The target is the bacterial large ribosomal subunit protein bL21: MYAVVKTGGKEYKISKGDLVRVEKLEGKVGDQVTLSDVLMVSDEGQVQVGTPFLANTMITGEIVQEIKGKKVLTYKMKRRKNYRRFKGHRQTYTYLKVNDIQTGTME

The starting binder is a nanobody (VHH): EVQLLESGGGEVQPGGSLRLSCAASGFTFSSYIMSWYRQAPGKQREWVSTIFPSGSTMYAESVKGRFTISRDNAKNTLYLQMSSLRAEDTAVYYCATLIRLGPRYPGVNKIYWGQGTLVTVKP

Computed backbone of the complex, before any changes:
Amino acid sequence: MYAVVKTGGKEYKISKGDLVRVEKLEGKVGDQVTLSDVLMVSDEGQVQVGTPFLANTMITGEIVQEIKGKKVLTYKMKRRKNYRRFKGHRQTYTYLKVNDIQTGTME
Amino acid sequence: EVQLLESGGGEVQPGGSLRLSCAASGFTFSSYIMSWYRQAPGKQREWVSTIFPSGSTMYAESVKGRFTISRDNAKNTLYLQMSSLRAEDTAVYYCATLIRLGPRYPGVNKIYWGQGTLVTVKP
């Protein structure tokens, strides 16, 4: 059983027990969270697809770590008009432990 | 500050019934998603049922048709009516509310837990 969830403008394929690196979430390490923007669920070949999200599905997980990505270095090499520049940026990510994919019947 | 206090747990024979209650305070009860979870000895905590502010309800397959979630907004109280209880329903039952984690990603909520109430279904 797996689901595809959308957060931070990106889509992630997840299963129960996965450790997933997502765009930084507002929260602290140890917070238990739900993700409700579930695009689809596949269970033993049976697929449910949302329009755009499945109302009957939520992902539960725990924020286990926040990390900063590698800093991309930019340096001047030559006085040429066609050189490219990267600014130094550090992206921050959240590691989320997937605890459960909650599926149920709406009534 | 969010506070959730479960009550109504106890021992019951198979086929019996119990009604769990959860007294809530520290937030606008009527505006938030409320859920029941349970944790059996040696197992991970599992979702049981959810009720939305709209009144819509959702049930895990294992409890569908046997459990009924409801809320009384005037008393800030969440209920779980359990019937046709089985030995596998033995667990600590937790009340939970889902509150938006932050303004950036509306589809992400933090889960707030109560302390739990023990339900034992004797074999």

The site consists of strands and adjoining loops. The nanobody's CDR3 runs along target residues D31 to S36 and reaches the loop containing L25 and E26, while CDR2 and nearby framework residues meet target M58 and the stretch from Q102 to E107. Numbering is sequential along each chain, with no antibody scheme applied, and residues belong to the binder unless marked as the target's.

None of these nanobodies has been made or assayed, so every structure and binding effect is a prediction. Each step alters the working design, the best sequence up to that point, and is compared with it.

What does T57I, in CDR2, do to binding? Predicted binding is stronger, and the change enters the working design. Isoleucine keeps the backbone hydrogen bond that threonine makes with target E107, while F52 loses its contact with target M106. These contacts do not explain the gain.

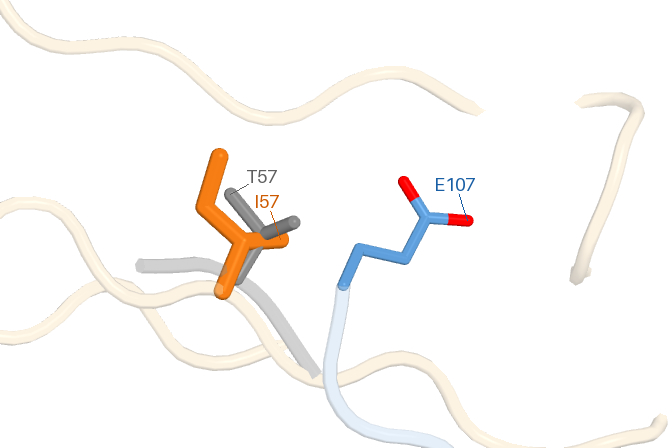
T57I beside target E107, with the old side chain in gray, the new one in orange and the target in blue. Throughout, dashed lines are the polar contacts of just the one model drawn; some don't hold up in repeat predictions, and the text doesn't count them.

How does the design fare with P106S in CDR3? It is predicted to bind much more weakly, so proline stays. P106 has no lasting contact with the target, yet the serine variant cannot be placed reliably. Proline restricts the backbone, so it may hold the loop in a shape that lets its neighbors bind.

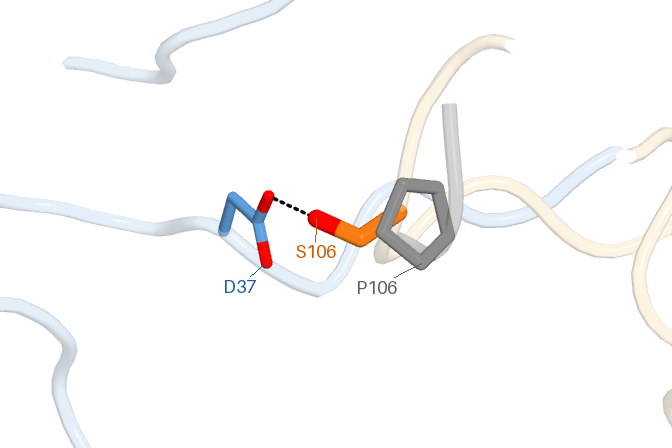
P106S shown with target D37.

What follows when G102K puts a positive charge into CDR3? The calculation strongly disfavors it. G102 only grazes target E26, and although lysine might seem a natural partner for that acid, no dependable bound arrangement emerges. The loop may need glycine's small size or its unusual backbone angles.

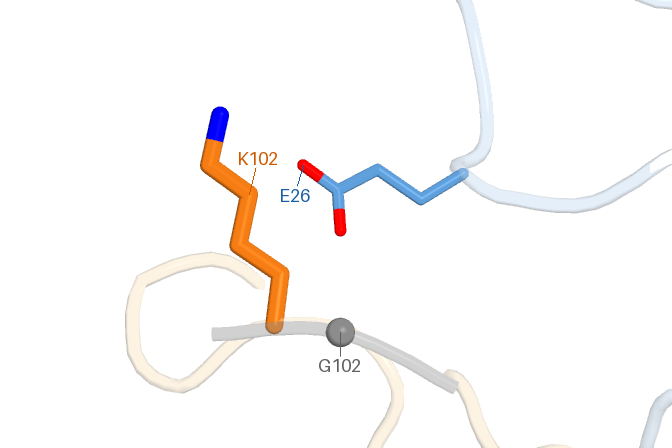
G102K shown with target E26.

Does it matter if I111V shortens a CDR3 side chain by one carbon? Yes, predicted affinity is far lower. I111 pairs its backbone with target Q32 and rests against target Q32, V33 and T34. With valine the binding geometry is uncertain, which suggests that the fit along this strand is sensitive even to a small loss of nonpolar surface.

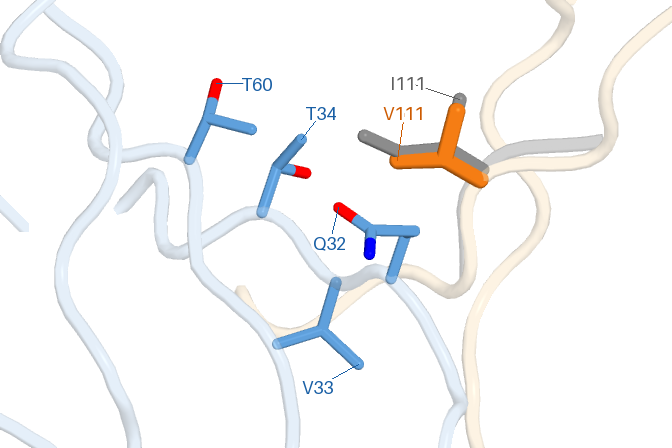
I111V with target Q32, V33, T34 and T60.

What is the effect of N109Y, two positions earlier? It is expected to hurt considerably. Asparagine and tyrosine both form a backbone hydrogen bond with target T34, but in the variant I111 no longer lies against that threonine. The bulky ring may disturb the neighboring fit without adding an interaction of its own.

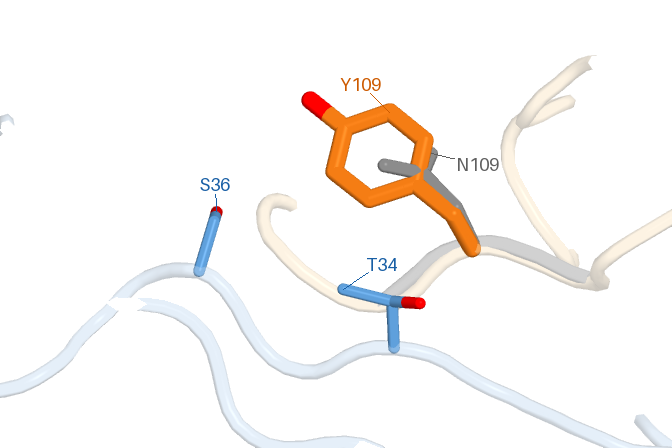
N109Y near target T34 and S36.

How does L101Y/P103N/I111Y, all within CDR3, compare with the working design? Its predicted binding is much weaker. Beforehand, L101 lies against target E26, G27 and V33, P103 skims target E26, and I111 covers target Q32 to T34. The variant has no trustworthy placement. Crowding by the tyrosines and loss of proline's stiffness are both plausible causes, and this step cannot separate them.

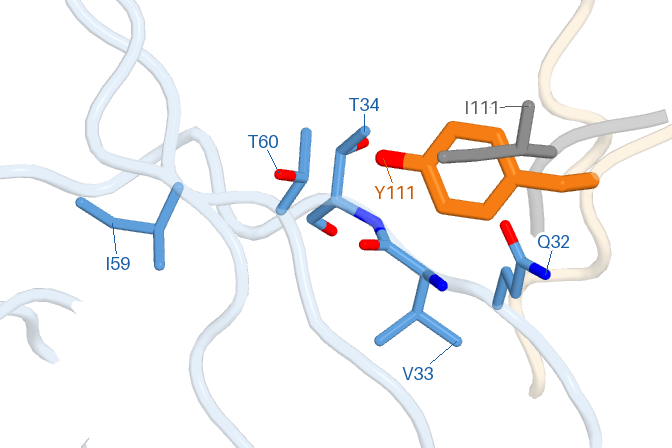
I111Y, with the variant laid onto the earlier design's pose, near target Q32, V33, T34 and T60.

What happens when position 109 takes arginine, in N109R? The nanobody is predicted to bind more tightly, and the working design now carries T57I/N109R. The backbone bond to target T34 persists and a hydrogen bond to target S36 appears, although V108 loses contact with target L35. Arginine's long, flexible, polar side chain probably suits this spot because it can reach the serine.

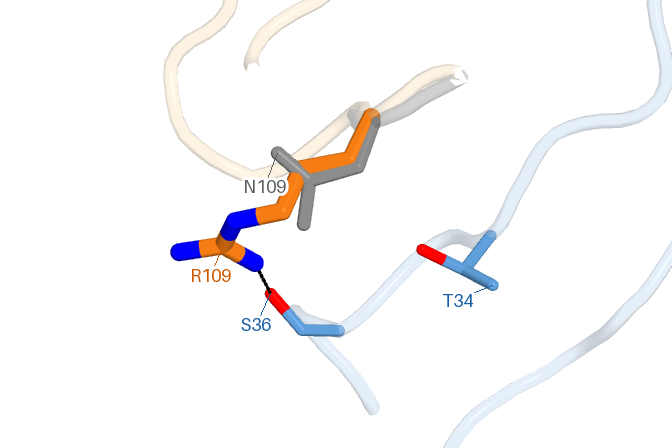
N109R near target T34 and S36.

How is L98N, near the start of CDR3, received? It is heavily disfavored by the calculation. Leucine sits against target T34 and M58, which asparagine hardly reaches. F52 also parts from target M58, and hydrogen bonds are lost between Y59 and target T105 and between R109 and target S36. New contacts from W47, K64 and V108 do not compensate. A polar amide seems a poor replacement for leucine beside a nonpolar methionine.

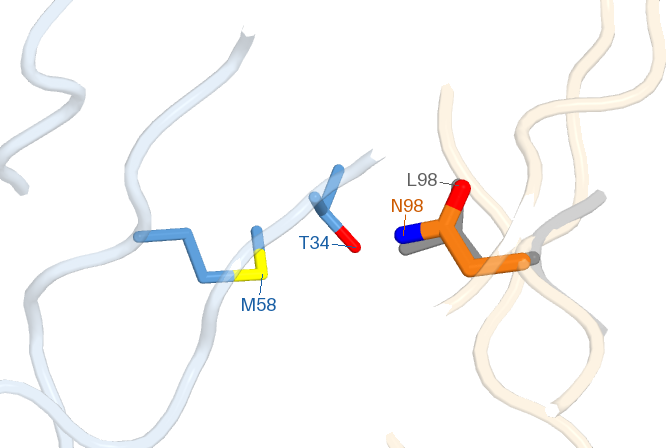
L98N with target T34 and M58.

What does V108S, a swap to a small polar residue in CDR3, bring? Predicted affinity is much lower. Valine contacts target L25, whereas the serine variant has no well-defined position on the target. The likely cost is the loss of a hydrophobic partner for that leucine.

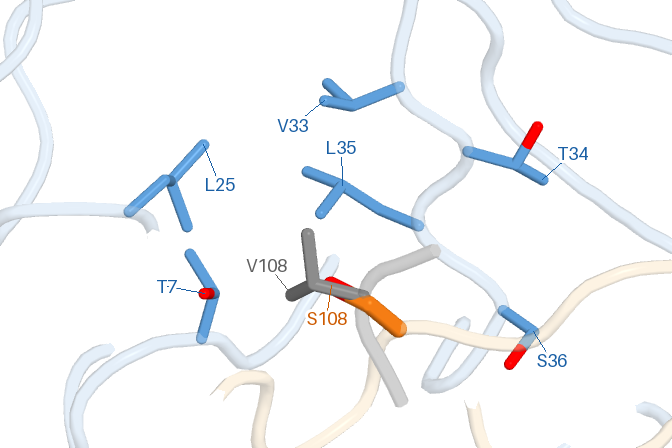
V108S among target T7, L25, V33 and L35.

Is the CDR3 combination L101D/G102R/R109I expected to help or hurt? It is expected to hurt badly, and no reliable complex is obtained. It puts an acid where L101 meets target E26, G27 and V33, enlarges the glycine near target E26, and removes the arginine that bonds to target S36. Any of these could contribute.

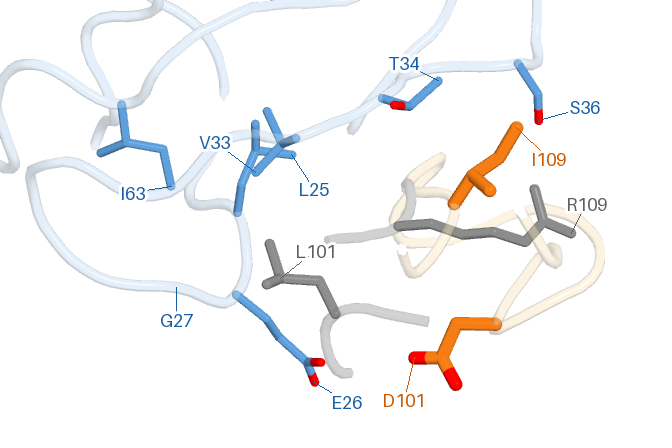
R109I and L101D with target L25, E26, G27, V33, T34 and S36.

What about serine at position 111, in I111S? The variant is predicted to bind far more weakly. Serine retains the backbone bond and contact with target Q32 but gives up target V33 and T34, and L98 loses target M58. Backbone pairing alone appears insufficient here without isoleucine's nonpolar bulk over the strand.

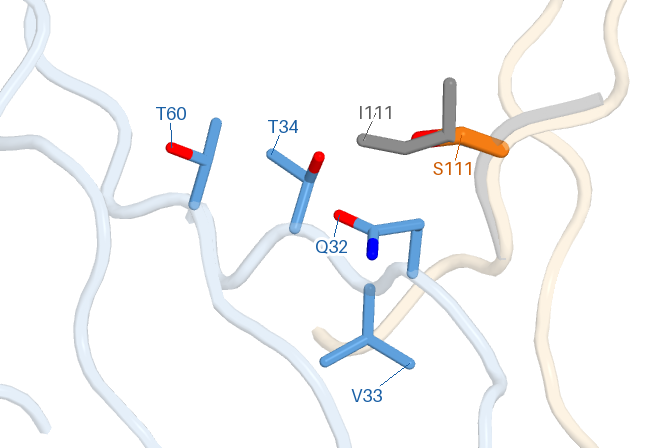
I111S with target Q32, V33, T34 and T60.

Where does G102P/Y105F/V108I, again in CDR3, leave the design? Predicted binding is much weaker. In the working design G102 brushes target E26, Y105 contacts target G8 and L25, and V108 also meets that leucine. The variant's contacts cannot be read with confidence. Proline may distort the loop, but the two milder substitutions cannot be cleared.

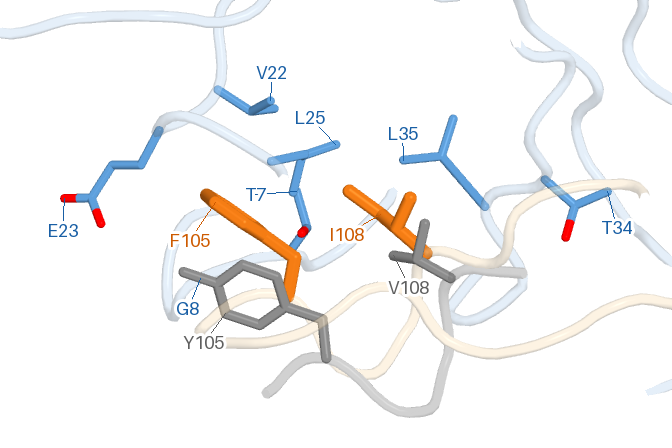
Y105F and V108I with target T7, G8, L25 and L35.

Does a larger aromatic ring in CDR2, through Y59W, make a difference? Predicted affinity is about the same, and the working design keeps tyrosine. Tryptophan preserves the backbone hydrogen bond with target T105 and drops the contact with target E107, so that side contact seems to contribute little.

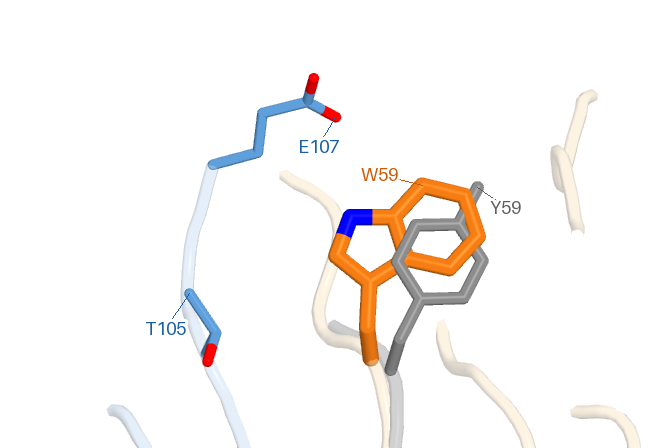
Y59W beside target T105 and E107.

What comes of Y105M, which trades a CDR3 ring for a flexible chain? Predicted binding is essentially unchanged, and the change is not adopted. Tyrosine touches target G8 and L25, while methionine touches target L25 and E26. V108 regains target L35 as R104 loses its backbone hydrogen bond to target E26. The gains and losses may cancel, and the ring appears dispensable.

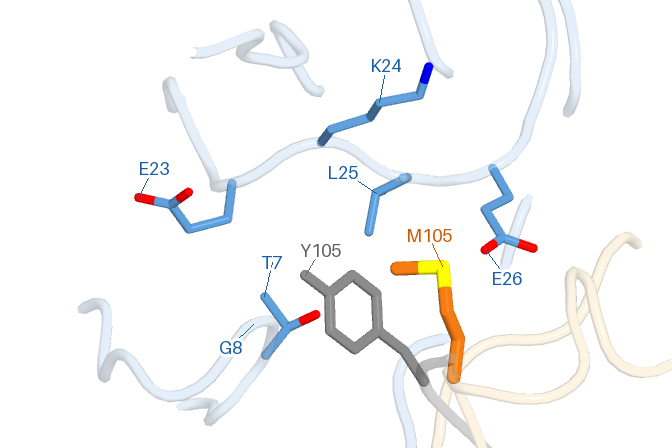
Y105M with target G8, K24, L25 and E26.

How does the calculation treat K110N in CDR3? It strongly disfavors the change. K110 lies against target D31 and forms a salt bridge with it, which the shorter, neutral asparagine cannot do. The variant finds no convincing bound position, consistent with this charge pair helping to anchor CDR3.

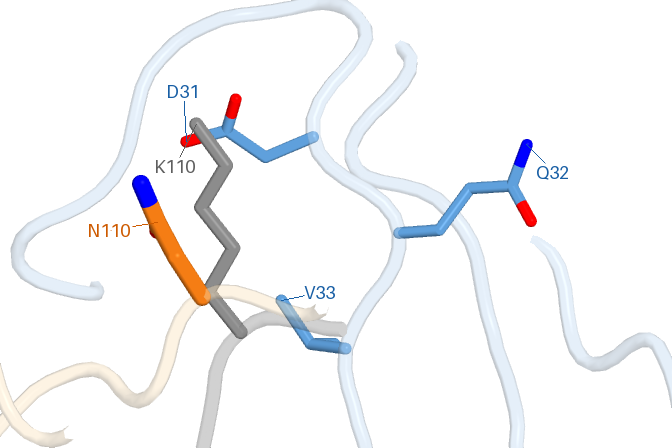
K110N, with the variant laid onto the earlier design's pose, near target D31, Q32 and V33.

What is the result of I33Y in CDR1? Predicted affinity is lower, so isoleucine remains. I33 scarcely reaches target M58, whereas tyrosine settles against it, and V108 picks up target L35. The added contacts leave the loss unexplained, a reminder that touching more of the target need not improve a design.

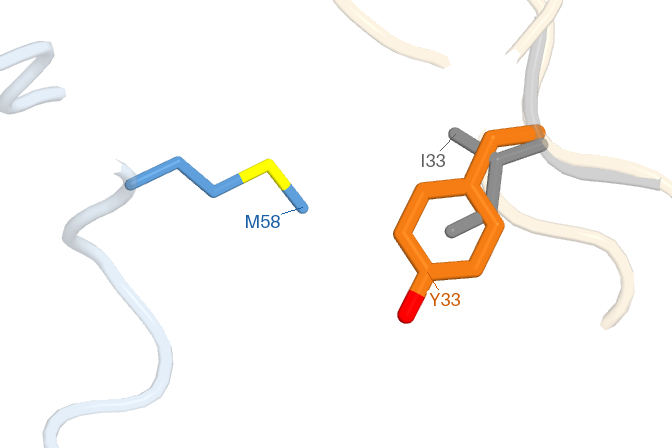
I33Y beside target M58.

What if consecutive CDR3 residues change together, as in R109T/K110Q/I111W? The design is predicted to bind much more weakly, and its placement is unresolved. The original residues supply the hydrogen bond to target S36, the salt bridge with target D31 and the fit over target Q32 to T34. Losing positive charge and adding a large ring could each be costly, but their shares are unknown.

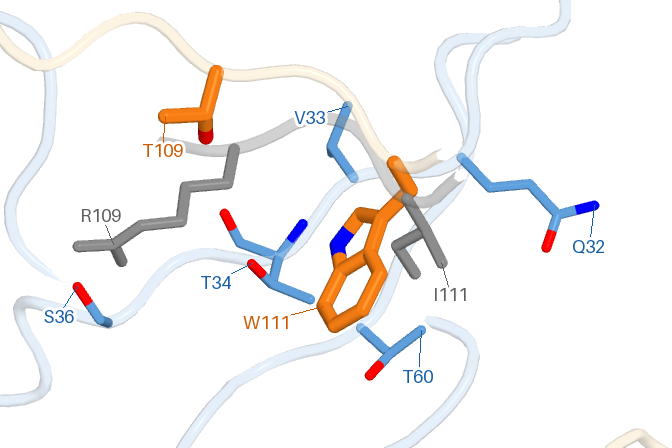
I111W and R109T, with the variant laid onto the earlier design's pose, near target Q32, T34 and S36.

How does Y59H/G107Y/I111H, spanning CDR2 and CDR3, perform? Predicted binding is far weaker, with no credible model of the complex. Before the changes, Y59, G107 and I111 pair their backbones with target T105, S36 and Q32 respectively. A ring in place of glycine might obstruct that pairing, and histidine is a poor mimic of isoleucine, though no single change is isolated.

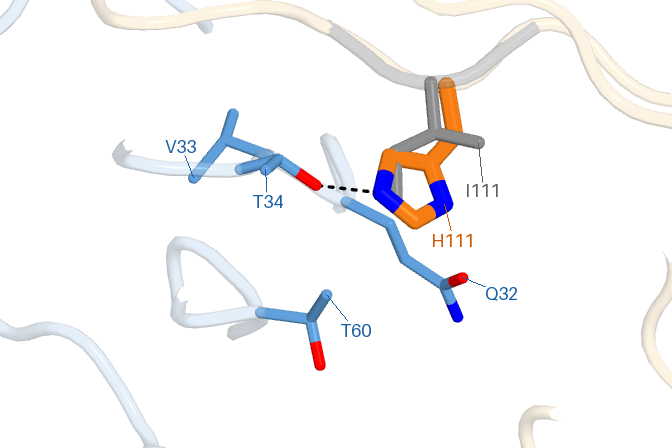
I111H with target Q32, V33, T34 and T60.

What does F52Y/I57T/Y105S do, combining two CDR2 changes with one in CDR3? It is favored by the calculation and becomes the working design, undoing T57I. Y52 contacts target M58 as phenylalanine does, and T57 keeps the backbone bond to target E107. S105 exchanges tyrosine's contacts with target G8 and L25 for hydrogen bonds to the backbone and side chain of target E26. R104 gains a salt bridge with that same glutamate, V108 meets target V33, and binder M58 meets target G104. The polar network around target E26 is a plausible source of the gain, but the credit belongs to the changes as a group.

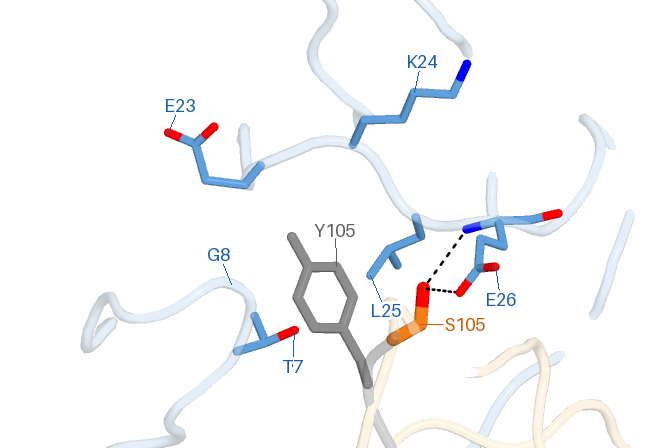
Y105S with target G8, K24, L25 and E26.

The best design overall carries F52Y/Y105S/N109R and is predicted to bind much more tightly than the starting nanobody: EVQLLESGGGEVQPGGSLRLSCAASGFTFSSYIMSWYRQAPGKQREWVSTIYPSGSTMYAESVKGRFTISRDNAKNTLYLQMSSLRAEDTAVYYCATLIRLGPRSPGVRKIYWGQGTLVTVKP

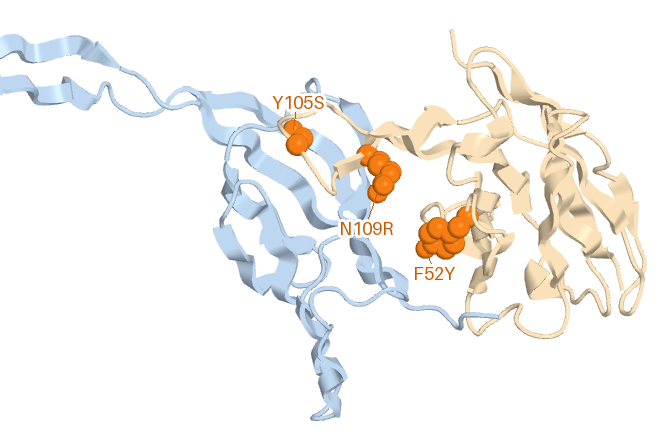
The whole final complex, with the target in pale blue, the binder in pale orange and the side chains of F52Y/Y105S/N109R as orange spheres.

The predictions favor a binder whose CDR3 pairs backbone to backbone with target Q32, T34 and S36, through positions 111, 109 and 107. The side chains along that stretch matter too. Isoleucine is preferred at 111 over valine or serine, lysine at 110 supplies a charge for target D31, and arginine at 109 reaches target S36. Nonpolar residues are favored at 108, against target L25, and at 98, against target T34 and M58.

Around target E26, the best design uses R104 and a small hydrogen-bonding serine at 105, although the serine is never assessed alone. CDR2 adds backbone bonds to target T105 and E107 and seems more tolerant, accepting tyrosine or tryptophan at 59 and threonine or isoleucine at 57, with an aromatic residue at 52 facing target M58. Framework residues Y37 and W47 meet target Q102 and W113 meets target Q32, but no step varies them.

The calculations argue against making 98, 108 or 111 small and polar, neutralizing K110, or placing tyrosine at 33 or 109. They also favor keeping G102 and P106, which have little contact with the target but probably give CDR3 the shape its other contacts depend on.